Editing a minibinder against a bacterial ASCH domain-containing protein

The target is a bacterial ASCH domain-containing protein: MSSLTPEEFWDLYEETLDEKLDHPHIEISIAGNAEIADELLALYLSGKKSAGSGLVKDYELAGDPLPEVDNFWIILDSKNNPRCIVKTIAVEINKFSDISKKIAEAEGEGDLSVEYWKKAHRDFFTPYLNDWGIVDLDDEDVVTEFYEVVFQK

The starting binder is: GSRLEFFTRARLLRNPDGTRTYDVHVRVFEFDDDGRVVARRLADPRVTVPKGRSAAIEVTFDRDGNEINIYILFYNSN

Modelled complex:
Amino acid sequence: MSSLTPEEFWDLYEETLDEKLDHPHIEISIAGNAEIADELLALYLSGKKSAGSGLVKDYELAGDPLPEVDNFWIILDSKNNPRCIVKTIAVEINKFSDISKKIAEAEGEGDLSVEYWKKAHRDFFTPYLNDWGIVDLDDEDVVTEFYEVVFQK
Amino acid sequence: GSRLEFFTRARLLRNPDGTRTYDVHVRVFEFDDDGRVVARRLADPRVTVPKGRSAAIEVTFDRDGNEINIYILFYNSN
């Protein structure tokens, strides 16, 4: 099977539905960054990962709206091929220091501990802290989306 | 030496007339030797692709007298 564009991939998903969705919010990107995109994608495809987190400050500085329930995300691999579609089913905002075991488990990384989650996310965010004007990551608001995988191939 | 990291994200809008609009967020991060972001370049281009056609977005950034060029291709299979 040849490579599909993200729109072709969305059309395949839409064909599985009884009705077309009315003006769905569809985002298209890799997970994380170029270095970890395939690793995170594998966690989504296996069912081990059903949540993802970012910093509210990142959305604010980018001028991006926060994620909302019923948003869809076409997740690309590192070669920009679409691999699955997830639907946001819940959104939580918590301080970095207060991240719950529920979130750590849903993100599916390492031993699923809050300690592992905090180290992994501190490592992920550290290169950007100066650009974001963040002095103490522990005080920052984290936005977590909980997802359902609705389509994959 | 410094290195660059590229992030692109697009929102797909499926218009009633069969055209497709992509709202694209292009971010280029420049890192110093210690692995910290020292520059961030942003562009938010929008393209509308006619039914059965393709289009490209080219984003150009300046870096110390050189150009960084990013090309993104879209195809409307409608």

All structures and outcomes here come from computation, not measurement.

Q: In what direction, if any, would the binder edits A10L, L13S and R14K move predicted binding?

A: Downward, so the starting design remains the running best. All three sit on strand 1. The binder's R14 forms salt bridges with the target's E7, D11 and E14, and K14 loses the one to E7. L10 adds packing against the target's I28, while position 13 has no steady contact either way. These mixed changes do not show which edit is responsible.

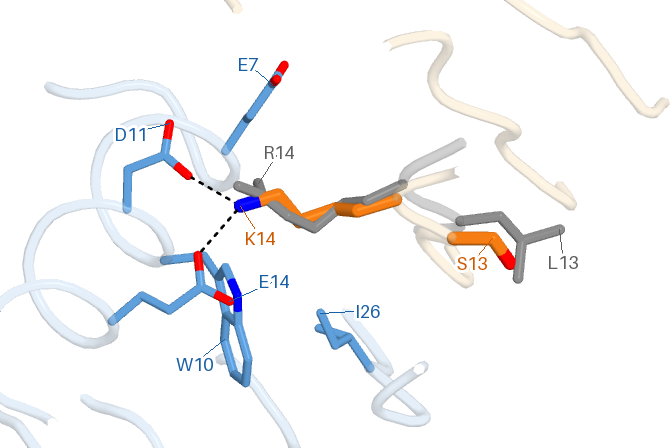
R14K and L13S near the target's E7, W10, D11 and E14, with old side chains gray, new ones orange and target residues blue. Throughout, dashed lines are the polar contacts of just the one model drawn; a bond that most other predictions lack is treated as absent in the text.

Q: Is the effect of R9K, R20L and Y75E on predicted affinity positive, negative or null?

A: Positive, and all three are carried forward. On strand 1, K9 keeps the salt bridge to the target's D64 but not to its E27. On strand 2, L20 still rests against the target's E7, without arginine's charge pairing. On strand 6, E75 meets the target's T5, and the binder's S77 gains a hydrogen bond to the target's E8. With salt bridges lost, the contacts do not readily explain the gain.

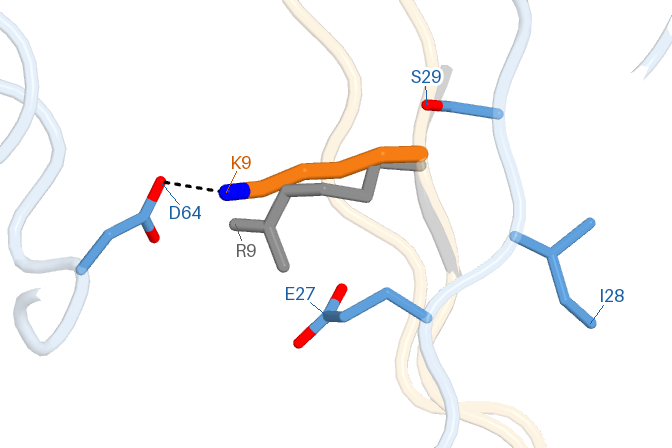
R9K beside the target's E27, I28, S29 and D64.

Q: Would you expect H25M, R36Y, A43V and F74L to help the binder engage the target?

A: No, predicted engagement is about the same, and the edits are not kept. M25 on strand 2 gives up histidine's hydrogen bond to the target's D64, while Y36 in a loop settles against the target's P127. The loss and gain may offset each other. Binder positions 43 and 74 make no steady contact.

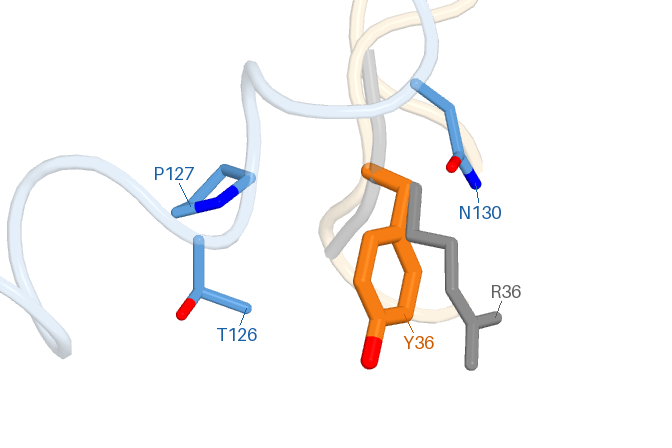
R36Y beside the target's T126, P127 and N130.

Q: Could you say whether K9E, G35V and R40H are favourable for binding?

A: No, they are predicted to be very unfavourable, and the variant cannot be placed on the target with confidence. In the running best, K9 pairs with the target's D64, and R40 on strand 3 with the target's D131, while loop residue G35 hardly makes contact. Reversing one positive charge and largely removing another plausibly suits these acidic partners poorly.

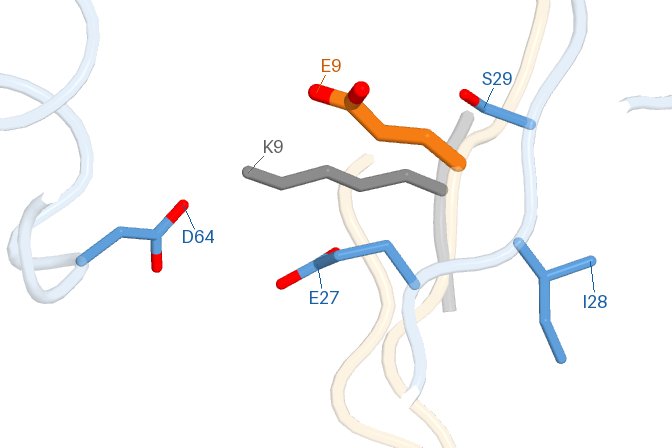
K9E with the target's E27, S29 and D64.

Q: If R11P, L20F, F31R and R36F were the only differences from the running best, would binding remain the same?

A: No, it is predicted to fall sharply, and no reliable bound arrangement emerges. The binder's R11 lies against the target's H25, between binder residues whose backbones pair with the target's I26 and I28, so proline may distort that strand. F31R also puts a charge where a ring lay against the target's P127 and Y128. Either could contribute, as could the other edits.

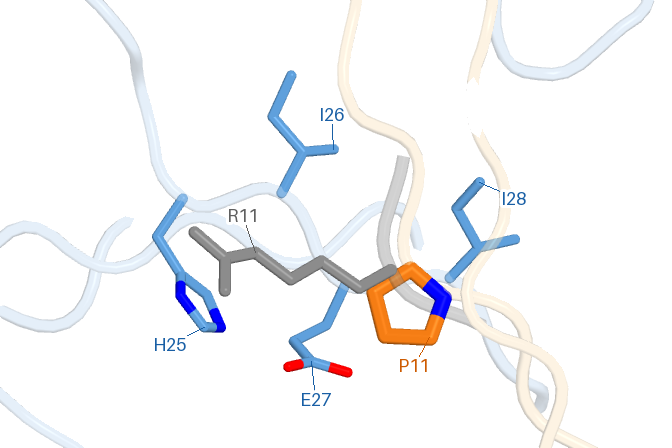
R11P, laid onto the earlier design's pose, with the target's H25, I26, E27 and I28.

Q: Is binding lost with L20T, Y22M and R36H?

A: Yes, predicted binding declines. The binder's L20 leans on the target's E7 and its Y22 on the target's I28, whereas T20 and M22 only graze them. Binder position 36 stays marginal. The smaller side chains may leave this part of the interface loosely filled.

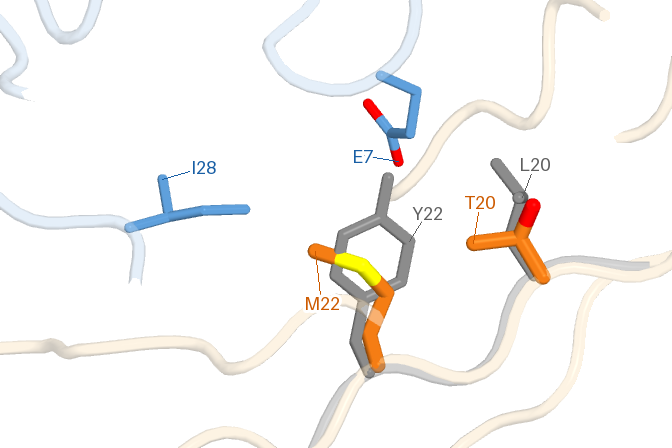
Y22M and L20T beside the target's E7 and I28.

Q: Which way, if any, would A10G, R11Y, R14N and V37L move predicted binding?

A: Downward. Neutral N14 loses the salt bridges to the target's D11 and E14. In the loop, L37 retains contact with the target's D131 but loses valine's packing on P127 and Y128 and the backbone hydrogen bond to P127. These losses probably outweigh Y11's added contact with the target's E27. G10 keeps its backbone pairing.

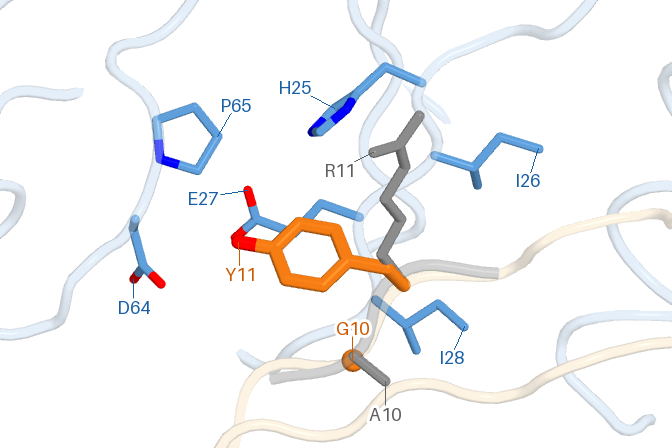
R11Y and A10G near the target's H25, I26, E27 and I28.

Q: Is the effect of A10L, H25Q, V37M and D44K on computed affinity positive, negative or null?

A: Positive, and all four join the running best. The binder's D44 has no steady contact, but K44 reaches from its loop to form a salt bridge with the target's D64 and hydrogen bonds to the backbone of its A62 and G63. L10 adds hydrophobic packing on the target's I28. Q25 keeps the hydrogen bond to the target's D64, and M37 the backbone bond to its P127. The new charge pair and packing are plausible causes, though neither is tested alone.

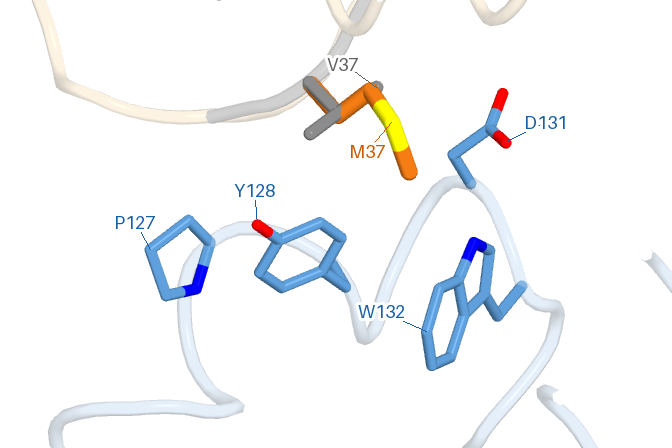
V37M beside the target's P127, Y128, D131 and W132.

Q: Would you expect R14H, L20R, Q25I and F31V to help the binder engage?

A: No, they are predicted to hinder it greatly. H14 still touches the target's W10 but loses the salt bridges to its E7, D11 and E14. I25 cannot hydrogen bond to the target's D64, and V31 no longer reaches its P127 and Y128. A new salt bridge from R20 to the target's D11 apparently cannot compensate.

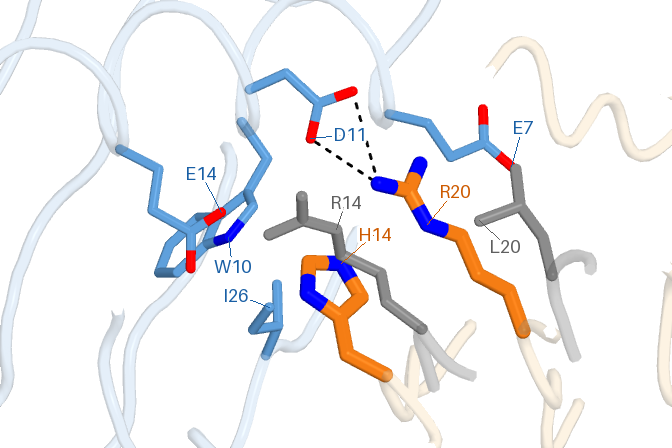
R14H and L20R near the target's E7, W10, D11 and E14.

Q: Could you say whether R14K, R36N and M37V make a favourable change?

A: The prediction is neutral, so the running best stands. K14 loses contact with the target's E7 and W10 but still pairs with its D11 and E14. V37 keeps the backbone bond to the target's P127, and N36 is as peripheral as the arginine it replaces. Preserving positive charge at 14 and hydrophobic packing at 37 may be enough here.

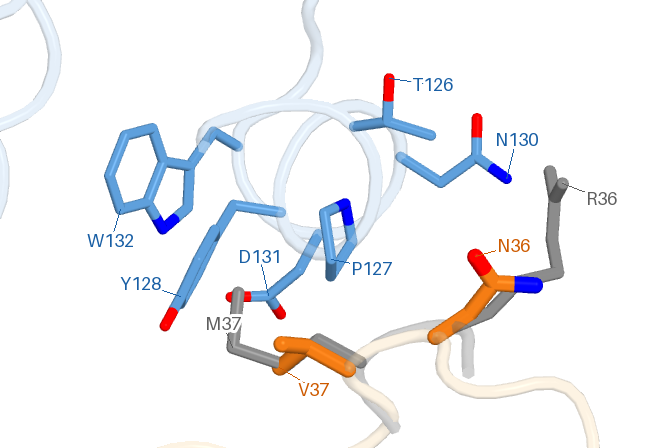
M37V and R36N near the target's T126, P127, Y128 and D131.

Q: If L10E, R14K, Q25K and M37V were the only differences, would binding remain the same?

A: Yes, predicted binding is about level, and the edits are not adopted. E10 retains both the backbone bond and the packing with the target's I28, suggesting that this contact does not require leucine. K25 swaps a hydrogen bond for a salt bridge with the target's D64. K14 and V37 behave much as in the previous step.

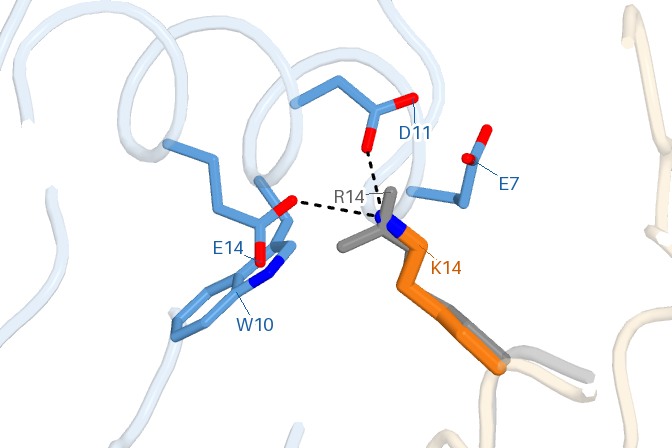
R14K beside the target's E7, W10, D11 and E14.

Q: Is binding lost with F31A, R40W and E75Y?

A: Yes, modelled binding declines. A31 lacks the ring that covers the target's P127 and Y128. W40 loses arginine's salt bridge to the target's D131 and its contact with the target's L61. Binder position 75 only brushes the target before and after, so the other two edits are the likelier causes.

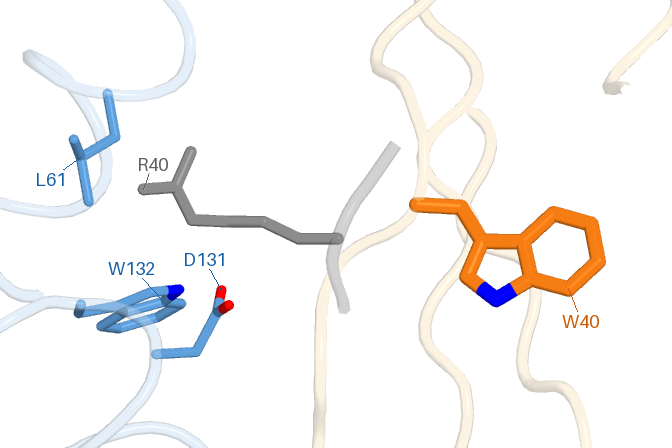
R40W with the target's L61, D131 and W132.

Q: In what direction, if any, would E5Y, G35Y, M37H and S77K move predicted binding?

A: Steeply downward. Y5 on strand 1 loses glutamate's hydrogen bond to the target's Y128. H37 hydrogen bonds to the target's D131 but gives up the backbone bond to P127 and the packing on Y128, and Y35 finds no steady partner. K77 gains contacts with the target's S3 and T5, yet the looser hold around the target's Y128 seems to matter more.

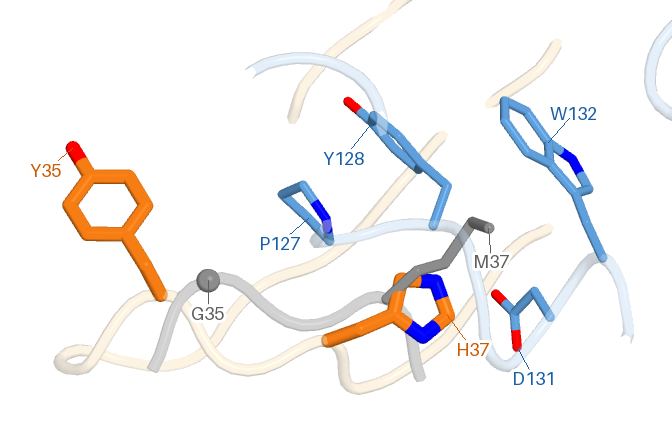
M37H and G35Y near the target's P127, Y128, D131 and W132.

Q: Is the effect of K9G, L20I and Q25M on predicted affinity positive, negative or null?

A: Strongly negative. G9 has no side chain to pair with the target's E27 and D64, and glycine may also loosen the strand. M25 drops the hydrogen bond to the target's D64, while I20 still meets its E7. Methionine at 25 appears in an earlier neutral step, which points tentatively to K9G.

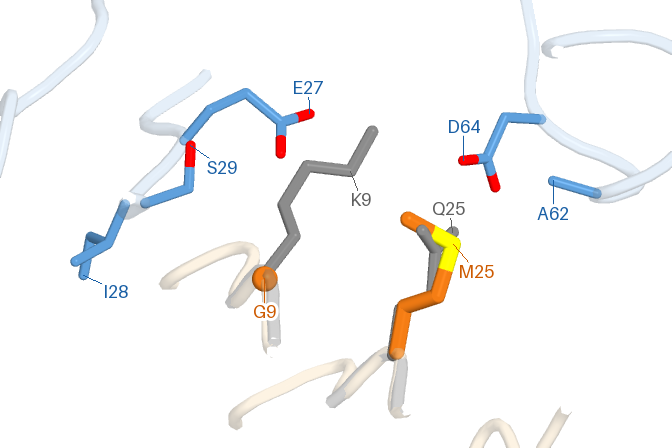
K9G and Q25M near the target's E27, S29, A62 and D64.

Q: Would you expect K9Y, L20K, Q25H and E75H to help engagement?

A: No, predicted engagement is far weaker. Y9 hydrogen bonds to the target's D64 but cannot reproduce lysine's salt bridges. K20 has little of leucine's contact with the target's E7, H25 keeps its bond to the target's D64, and H75 makes no steady contact. The result fits a preference for positive charge at binder position 9, without isolating it.

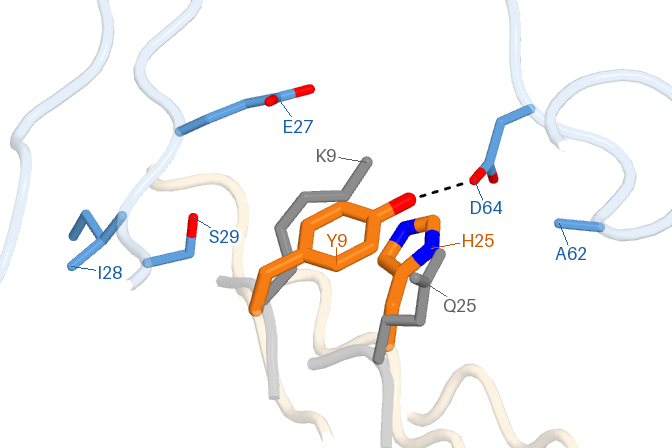
K9Y and Q25H near the target's E27, S29, A62 and D64.

Q: Could you say whether K9R, L10A and Q25H are favourable for binding?

A: No, restoring these starting residues is predicted to be unfavourable. R9 keeps the salt bridges to the target's E27 and D64, and H25 keeps its hydrogen bond. However, R9 loses packing on the target's E27 and S29, A10 loses it on the target's I28, and M37 loses its backbone bond to the target's P127. Close fit seems to count alongside charge.

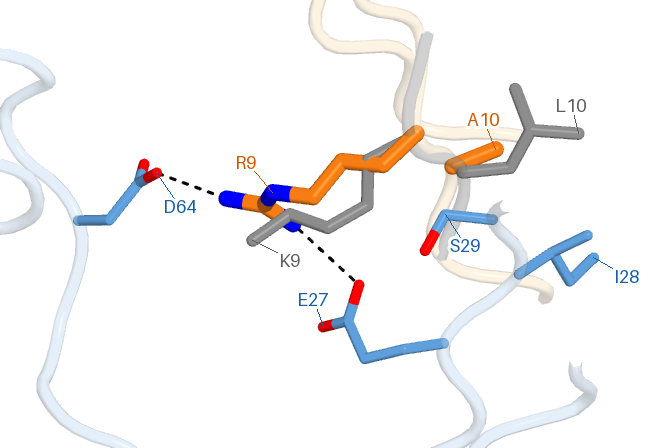
K9R and L10A beside the target's E27, I28, S29 and D64.

Q: If E5T, Q25R, F31Y and R40W were the only differences, would binding remain the same?

A: No, it is predicted to decrease. T5 loses the hydrogen bond to the target's Y128, and Y31 forms one at the expense of phenylalanine's packing. W40 touches the target's L61 but cannot form a salt bridge with its D131. R25 pairs with the target's E27 and D64 while the binder's K9 loses those same bridges, suggesting that the two compete.

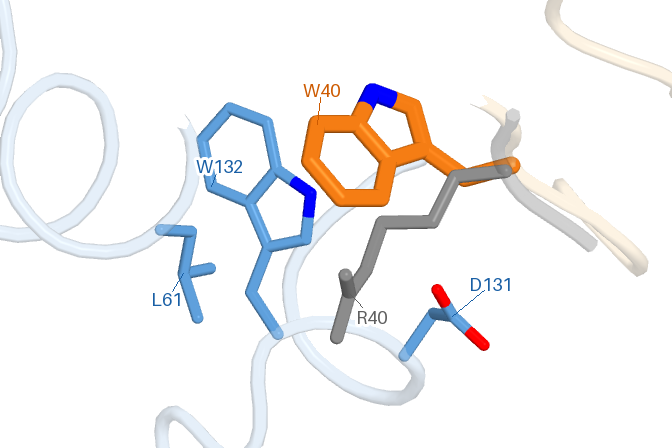
R40W beside the target's L61, D131 and W132.

The overall best design carries R9K, A10L, R20L, H25Q, V37M, D44K and Y75E. It is predicted to bind far better than the start, with a confidently modelled interface.

Its sequence is: GSRLEFFTKLRLLRNPDGTLTYDVQVRVFEFDDDGRMVARRLAKPRVTVPKGRSAAIEVTFDRDGNEINIYILFENSN

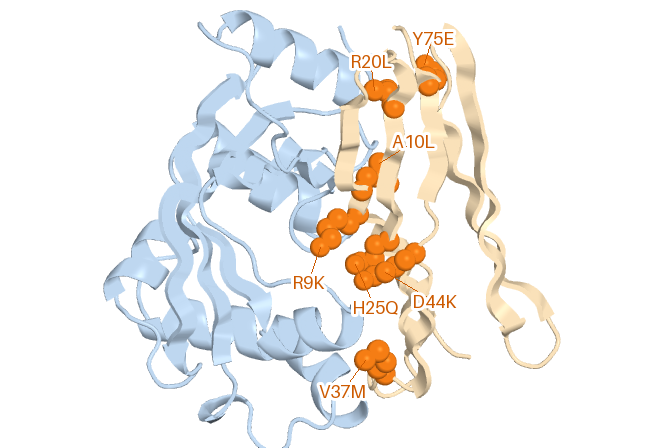
The whole final complex, with the target pale blue, the binder pale orange and side chains that differ from the start as orange spheres.

Because every step combines edits, the preferences at single positions are inferences. The predictions favour a binder whose first strand pairs, through the backbone at positions 10 and 12, with the target's I28 and I26, with a side chain at 10 long enough to pack there. Around that strand they favour positive charges facing the target's acids: lysine at 9 for E27 and D64, lysine at 44 for D64, arginine at 40 for D131, and arginine at 14 for E7, D11 and E14, where lysine can sometimes serve. At the target's P127 and Y128, they favour phenylalanine at binder position 31, methionine or valine at 37, and a hydrogen-bonding glutamate at 5. Leucine suits binder position 20, while 25 tolerates several side chains.

The predictions argue against proline in the middle of the pairing strand, against removing the positive charge at binder positions 9, 14 or 40, against replacing the phenylalanine at 31, and against loop edits that cost the backbone hydrogen bond to the target's P127.